Interface edits in an antibody Fv designed against a HicA family toxin

Target, a type II toxin-antitoxin system HicA family toxin from Hyphomicrobiales: MHNKRLEAFRNDPAGAWTPADFEITASQYAIKFRKVTGTHVVFTHPSVPNCVAIPMKAQVRSVHVKAFVAMVDLMDELDK

Starting heavy and light variable domains: VH: QVQLQQSGTELKKPGASVKISCKATGYTFTRHVMEWIKQRPGHGLEWIGEINLRNGEINYNENFKGKATFTANTSSNTVYMQLSSLTSEDSAVYYCARKSHSKYFAYWGQGTLVTVSA VL: DIVMTQSQKFMSTSVGDRVSVTCKASQNVGFMLAWYQEKPGQSPKTLIYSAENRESGVPDRFTGSASGTDFTLTITNVQSEDLAEYFCQQYKDLPYTFGGGTKLEIK

A model of the two together, with the target as the first chain:
């Protein structure tokens, strides 16, 4: 597997993940993100129709971790 | 899977023009950006420019403005590059390459040799 | 324009060795650095993207690393099929620019 953090998200979505953990990975895949006034971080990419919004909480819920991984997987599928 | 098939070798006289094609298969043509790269022996690789097939935007390297012109035919999934007013300095292998959604050049065509001689 | 410098034009090594190809950017490119392999008679192939990420299907003996504006492609356990020219490329800013290339010869 090419990206250790992405695989860690995939293998343990219920882990102790924070919004910052996704910002580093997003930059490595050219996924843009913006912080919405202390409430959430929104991840977007022009080639993917849906965005991923992650609440700014101490721990990111597994549903949001899975959504982020699915965004990267869709980018990879669209590149094939 | 993803394939970029370029047109064949071109032999041209100085002052002529040439049009190189790059036919894309195995992906959604209009969701991606196509790059053009020049490779001359002893001069390495030089980015010529790109055409964004999603929105039609074209970016040329300043060094190739007036030399290279990009067009596309979306019904045939083909990108073209025309080189005008050929000189011996235009003798090179020219590649098309598809930009990945992560912005690096993920897939390359086989290259097209252009030779310009009197 | 961002200048990418590969100071070694030629390198010679033997099967089983470790070799490092270096590339220096003239200004900060972040992680937006790729490594390409061009074997004789073949078109370029992507090895590394985002400075450190291996492309699918690339053997794990190819490793990318970065320190500031200095980038390194390391090949361990060199194989005879690694005979190629290796190019770095920045894709942070237009115009995209390439290093001059490093030809790796296998004894």
């Amino acid at each position: 597997m090419h990206n250790k953090r992405l695989e860690a998200f995939r293998n343990d979505p219920a882990g102790a993940w924070t919004p910052a953990d996704f910002e580093i990975t997003a930059s490595q895949y050219a996924i843009k993100f913006r912080k919405v006034t202390g409430t959430h971080v929104v991840f977007t990419h022009p080639s993917v129709p849906n965005c991923v919004a992650i609440p700014m909480k101490a721990q990111v819920r597994s549903v949001h971790v899975k959504a982020f991984v699915a965004m990267v997987d869709l980018m990879d599928e669209l590149d094939k | 899977q993803v394939q970029l098939q370029q047109s064949g070798t071109e032999l041209k006289k100085p002052g002529a023009s040439v049009k190189i094609s790059c036919k894309a298969t195995g992906y959604t043509f209009t969701r991606h950006v196509m790059e053009w790269i020049k490779q001359r022996p002893g001069h390495g690789l030089e980015w010529i420019g790109e055409i964004n097939l999603r929105n039609g935007e074209i970016n040329y390297n300043e060094n190739f403005k007036g030399k290279a012109t990009f067009t596309a035919n979306t019904s045939s999934n083909t990108v073209y590059m025309q080189l005008s007013s050929l000189t011996s300095e235009d003798s090179a292998v020219y590649y098309c390459a598809r930009k990945s959604h992560s912005k690096y050049f993920a897939y390359w065509g086989q290259g097209t040799l252009v030779t310009v001689s009197a | 324009d961002i200048v990418m410098t590969q100071s070694q034009k030629f390198m010679s090594t033997s099967v089983g060795d470790r070799v490092s190809v270096t590339c220096k950017a003239s200004q900060n490119v972040g992680f937006m650095l790729a490594w390409y392999q061009e074997k004789p008679g073949q078109s370029p192939k992507t090895l590394i993207y985002s400075a450190e990420n291996r492309e699918s299907g690339v053997p794990d003996r190819f490793t990318g690393s970065a320190s500031g504006t200095d980038f390194t492609l390391t090949i361990t356990n060199v194989q005879s099929e690694d005979l190629a020219e290796y190019f770095c490329q920045q894709y942070k800013d237009l115009p995209y620019t390439f290093g001059g290339g490093t030809k790796l010869e296998i004894k």

The site comprises the target's N-terminus, helical residues from Ile24 to Tyr29, loop residues Ala30, His45 and Ser47, and the C-terminal stretch from Met75 to Lys80. Initially, heavy CDR-H3 reaches across from Tyr29 to Asp79, while light CDR-L2 meets His2 and Gln28. Binder residues are labelled heavy or light and numbered sequentially along each chain; unlabelled residues belong to the target. All structures and changes in binding are computed, and none has been checked by experiment. Each trial modifies the template, the best design so far.

Trial 1. Heavy Arg98Gly with heavy Ser102Gln, both in CDR-H3, reduces predicted binding. In the template, heavy Arg98 forms a salt bridge with Asp79 and hydrogen-bonds to its backbone, while heavy Ser102 bonds to the backbone of Tyr29. Glycine removes the charge and glutamine adds bulk. Either could matter, but the variant cannot be placed reliably.

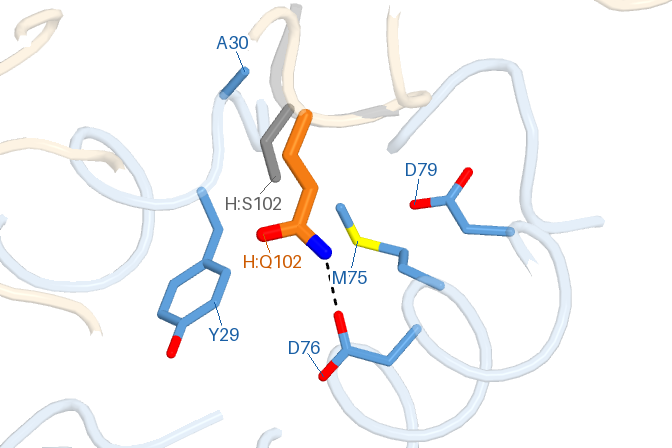
Heavy Ser102Gln near Tyr29, Ala30 and Met75, with the old side chain gray, the new one orange and target residues blue. Here and below, any dashes link polar atoms that lie close in one sampled model; the description keeps to bonds found in a majority of the models.

Trial 2. With heavy Arg98Leu and heavy Ser100Arg, the Fv is predicted to bind worse. Leucine cannot pair with Asp79, and an arginine at heavy 100, where serine only grazed that residue, appears not to compensate. The modelled complex is too uncertain to assign contacts.

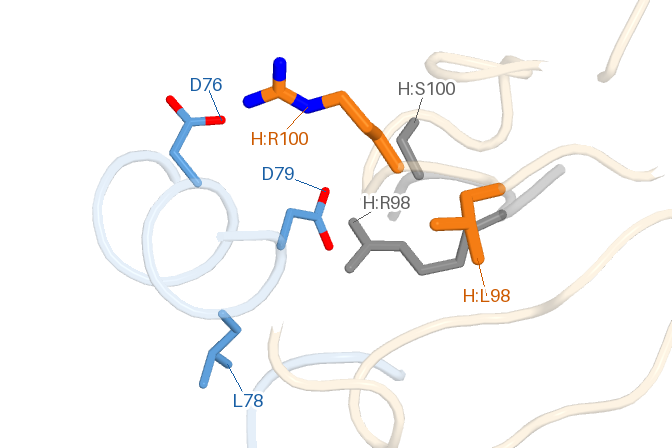
Heavy Arg98Leu and Ser100Arg beside Asp76, Leu78 and Asp79.

Trial 3. Heavy Arg54Phe, heavy Ser100Ala and light Gly30Ala leave predicted binding essentially unchanged. Heavy 54, in CDR-H2, gives up faint contact with Pro46 and Ser47, heavy 100 still grazes Asp79, and light 30, in CDR-L1, now brushes Ser27. These contacts seem marginal, and even the loss of heavy Ser102's bond to Tyr29 is tolerated.

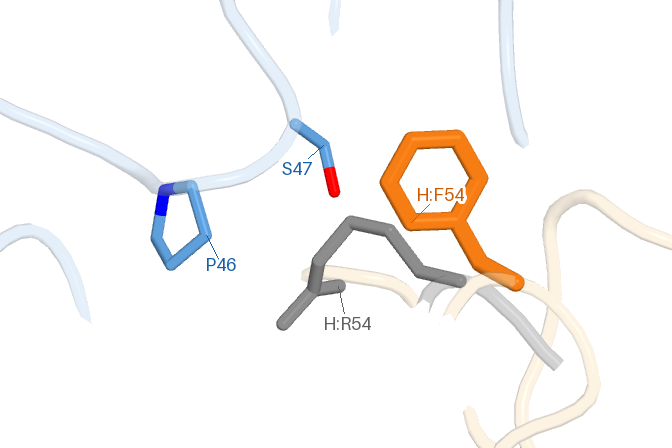
Heavy Arg54Phe near Pro46 and Ser47.

Trial 4. Heavy Tyr27Glu and heavy Ser102Tyr make the design less likely to bind, by the model. Heavy Tyr27, in CDR-H1, had only skimmed Lys80. A large ring may not fit where serine lay against Tyr29, though no dependable structure emerges to test this.

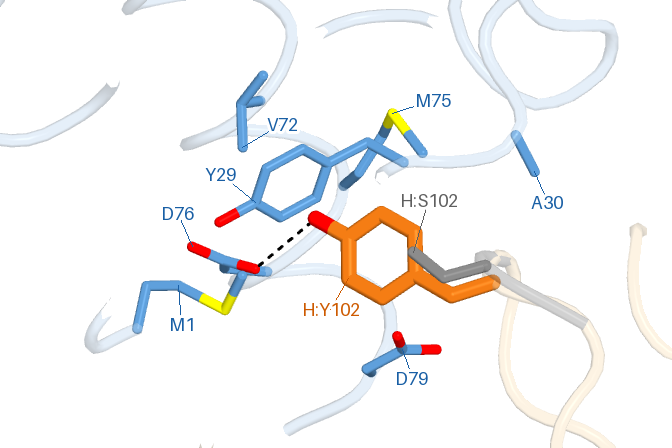
Heavy Ser102Tyr among Met1, Tyr29, Ala30 and Met75.

Trial 5. For heavy Tyr27Phe with light Asn53Lys, predicted binding is reduced and the docking becomes uncertain. The former only touched Lys80 lightly, as did the latter, in CDR-L2, with His2, Asn3 and Gln28. Such slight contacts do not explain the result.

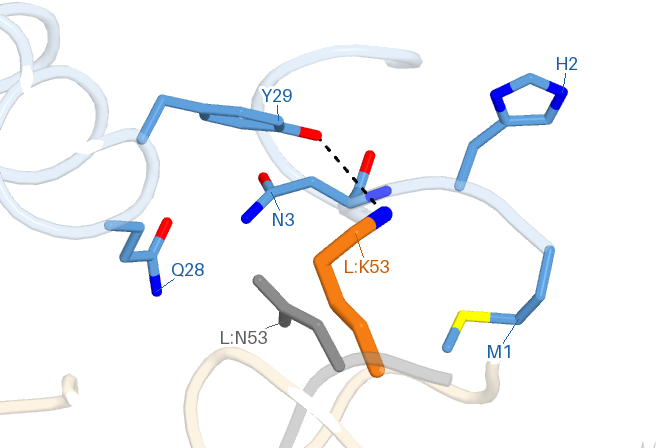
Light Asn53Lys near His2, Asn3 and Gln28.

Trial 6. The combination of heavy Arg98Glu and heavy Ser102Leu is predicted to bind worse, with no reliable arrangement on the target. Glutamate would face Asp79 with a like charge, and leucine's side chain cannot hydrogen-bond to Tyr29. Both are plausible causes.

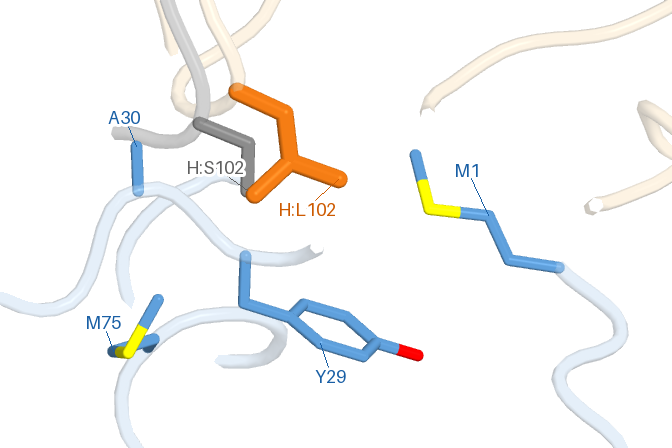
Heavy Ser102Leu near Tyr29, Ala30 and Met75.

Trial 7. After heavy Asn52Asp and light Gly30Asp, predicted binding stays about the same. Neither position holds a steady contact before or after, which probably explains why the acids are tolerated. Elsewhere, heavy His32 settles against Asp79 and light Tyr49 against Met1, without evident benefit.

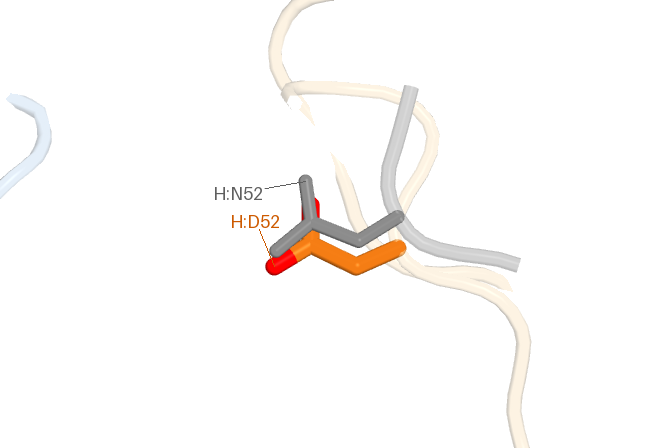
Heavy Asn52Asp, with no target residue close enough to draw.

Trial 8. Heavy Arg54Phe, Arg98Lys and Ser100Arg together lower predicted binding and leave the complex poorly defined. Since the first edit was tolerated in trial 3, suspicion falls on the two beside Asp79. Lysine keeps the charge but may not reproduce arginine's hydrogen bonding; alternatively, arginine may crowd heavy 100.

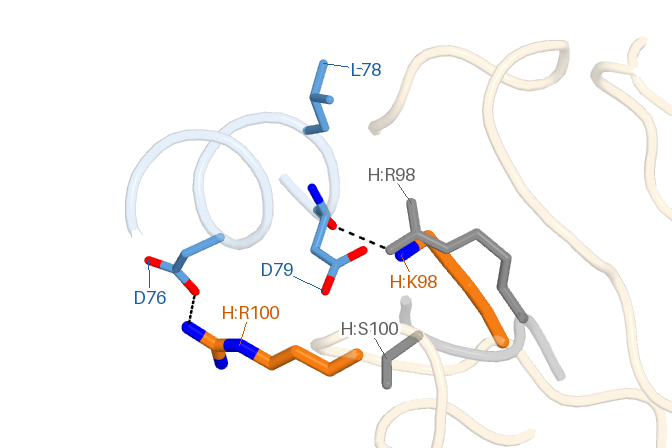
Heavy Arg98Lys and Ser100Arg beside Asp76, Leu78 and Asp79.

Trial 9. With heavy His32Val and heavy His101Asn, predicted binding is greatly improved. Heavy 32, in CDR-H1, loses its bond to the Leu78 backbone and leaves the interface. At heavy 101, asparagine keeps histidine's main-chain bonds to His45 and Asp79 and its bond to Ser47, then adds bonds to the Asp79 side chain and Met75 backbone. A compact amide, both donor and acceptor, seems well suited to this polar pocket, although the edits are not separated. This design becomes the template.

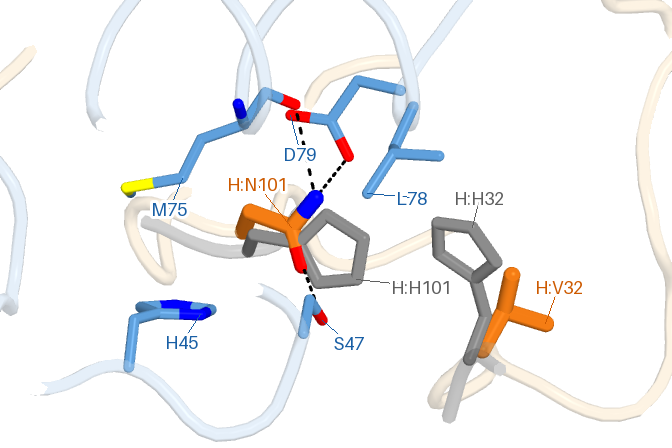
Heavy His101Asn and His32Val with His45, Ser47, Met75, Leu78 and Asp79.

Trial 10. Heavy Arg54Tyr with the reversal heavy Asn101His is predicted to bind worse. Heavy 54 trades a bond to the Pro46 backbone, present in the new template, for one to Ser47. Histidine packs against more residues, including Leu78, but forfeits asparagine's two added bonds, suggesting that those bonds matter more than packing.

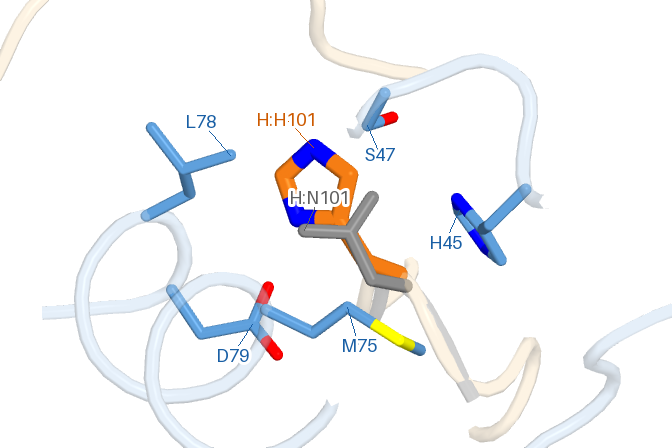
Heavy Asn101His among His45, Ser47, Met75, Leu78 and Asp79.

Trial 11. Pairing heavy Asn101His with light Asn53Thr reduces predicted binding. Threonine rests against His2 and Asn3 but lacks the bond that light Asn53 now makes to Asn3. Histidine again loses the added bonds to Met75 and Asp79. Two declines with different partner edits point to asparagine's value at heavy 101.

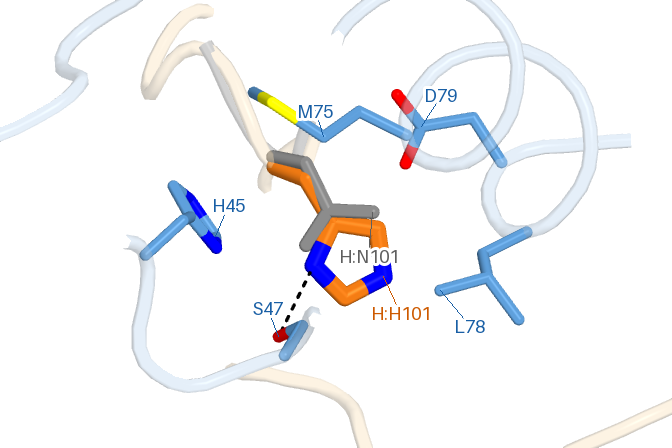
Heavy Asn101His with Ser47, Met75 and Asp79 nearby.

Trial 12. Heavy Ala106Lys and light Asn53Thr make the Fv more likely to bind, by the model. Alanine had no steady contact, whereas lysine reaches from CDR-H3 to Asp79, bringing positive charge to an acidic patch. This time threonine keeps the bond to Asn3 while also packing against His2. Either edit may contribute, and both enter the template.

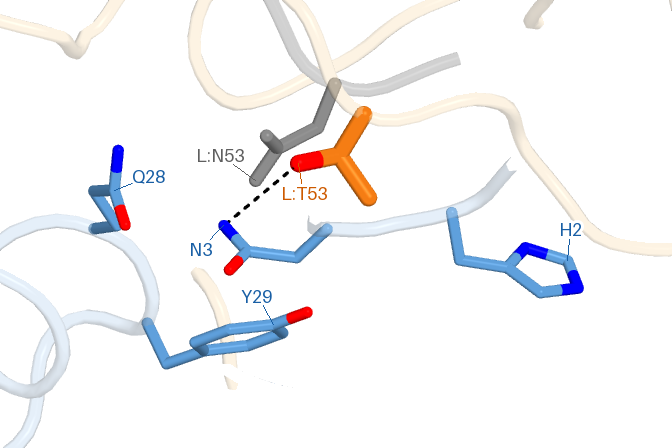
Light Asn53Thr beside His2, Asn3, Gln28 and Tyr29.

Trial 13. Under heavy Ser100Asp and heavy Ser102Gly, predicted binding is sharply reduced, and the model finds no trustworthy placement. Aspartate may repel nearby Asp79, while glycine removes the hydroxyl facing Tyr29 and may loosen the loop. Bulk alone thus seems an incomplete account of heavy 102, though it is never edited singly.

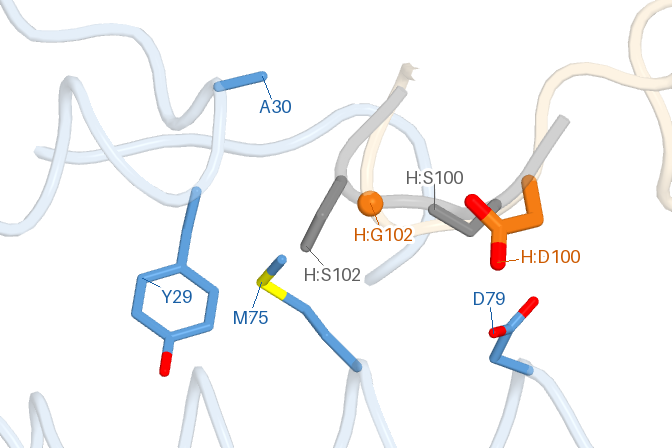
Heavy Ser102Gly and Ser100Asp near Tyr29, Ala30, Met75 and Asp79.

Trial 14. Heavy Arg54Lys, light Phe31Tyr and light Ser50Gly improve predicted binding. Heavy 54 relinquishes its bonds to Pro46 and Ser47. In CDR-L1, tyrosine extends phenylalanine's packing on Ile24 and Gln28 to Ser27. Glycine loses serine's bond to the Gln28 backbone, but light Glu52 now bonds to Gln28 and light Thr53 meets Tyr29. The light chain may sit better on this helix, even though light Glu55 approaches the like-charged Asp76. All three edits are carried forward.

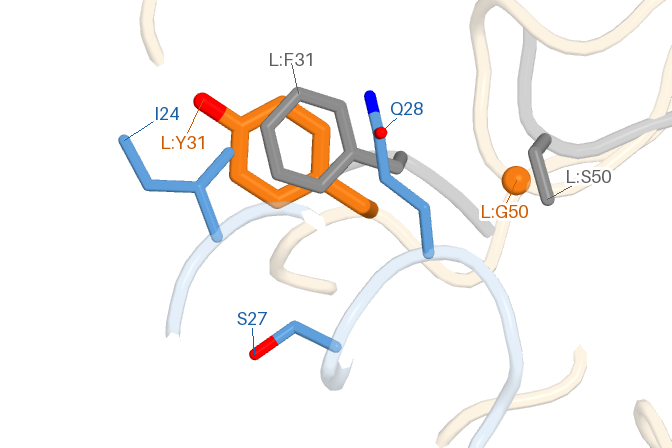
Light Phe31Tyr and Ser50Gly against Ile24, Ser27 and Gln28.

Trial 15. A variant bearing heavy Lys103Gln and light Tyr31Asp is predicted to bind worse. Glutamine preserves the CDR-H3 contact with Ala30, but aspartate retains only Ser27 and Gln28, losing Ile24. That hydrophobic residue probably prefers a ring to a short acid. Heavy Lys106 also slips off Asp79, and light Met32 off Ala30.

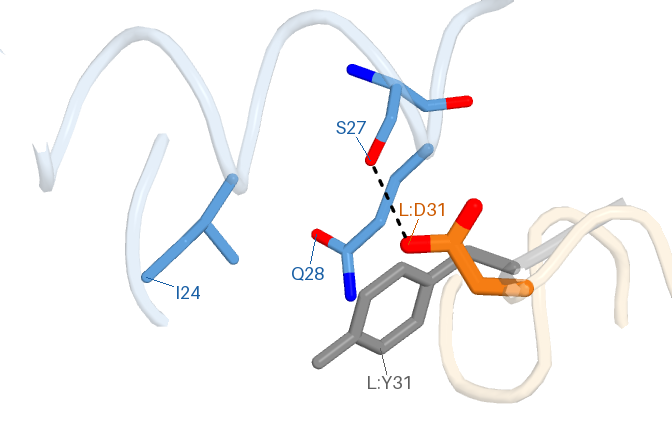
Light Tyr31Asp near Ile24, Ser27 and Gln28.

Trial 16. With heavy Lys106His, heavy Tyr107Gly and light Tyr49His, predicted binding is reduced. Heavy Lys106, which in this template forms a salt bridge with Asp76, gives way to a histidine that scarcely reaches Asp79. Glycine removes heavy Tyr107's bond to the Asp79 backbone. Light 49, in the framework, keeps Tyr29 and gains Met1, so the heavy-chain losses are the likelier cause.

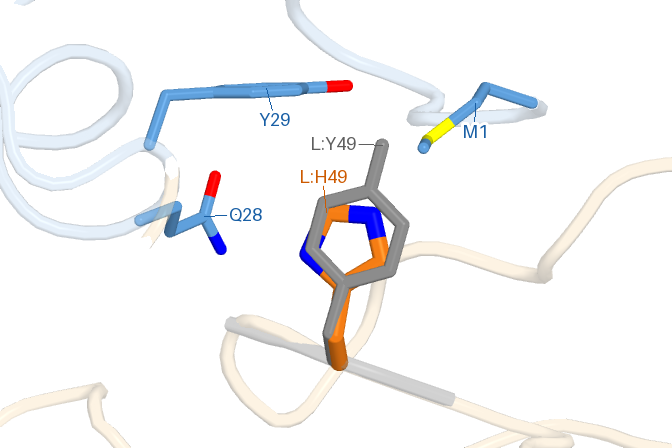
Light Tyr49His beside Met1, Gln28 and Tyr29.

The best design overall comes from trial 14 and is predicted to bind far better than the start, with a confidently modelled interface. It carries heavy His32Val, Arg54Lys, His101Asn and Ala106Lys, and light Phe31Tyr, Ser50Gly and Asn53Thr.

Final sequence: VH: QVQLQQSGTELKKPGASVKISCKATGYTFTRVVMEWIKQRPGHGLEWIGEINLKNGEINYNENFKGKATFTANTSSNTVYMQLSSLTSEDSAVYYCARKSNSKYFKYWGQGTLVTVSA VL: DIVMTQSQKFMSTSVGDRVSVTCKASQNVGYMLAWYQEKPGQSPKTLIYGAETRESGVPDRFTGSASGTDFTLTITNVQSEDLAEYFCQQYKDLPYTFGGGTKLEIK

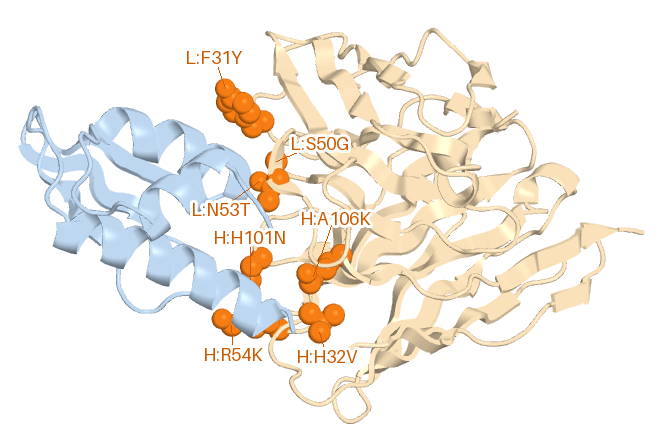
The final complex, with the target pale blue, the binder pale orange and side chains that differ from the start as orange spheres.

For this target, the predictions favor a CDR-H3 that surrounds Asp79 with hydrogen bonds and positive charge. Asparagine at heavy 101 links His45, Ser47, Met75 and Asp79; arginine at heavy 98 and tyrosine at heavy 107 bond to the Asp79 backbone; and lysine at heavy 106 pairs with Asp76. Around Tyr29, they favor a small hydroxyl at heavy 102 and a ring at light 49, with an aromatic at light 31 covering Ile24 and threonine at light 53 bonding to Asn3. Because every trial combines edits, these individual preferences remain inferences. The modelled outcomes argue against replacing heavy Arg98 or Ser102, returning histidine to heavy 101, placing either charge at heavy 100, or putting an acid at light 31.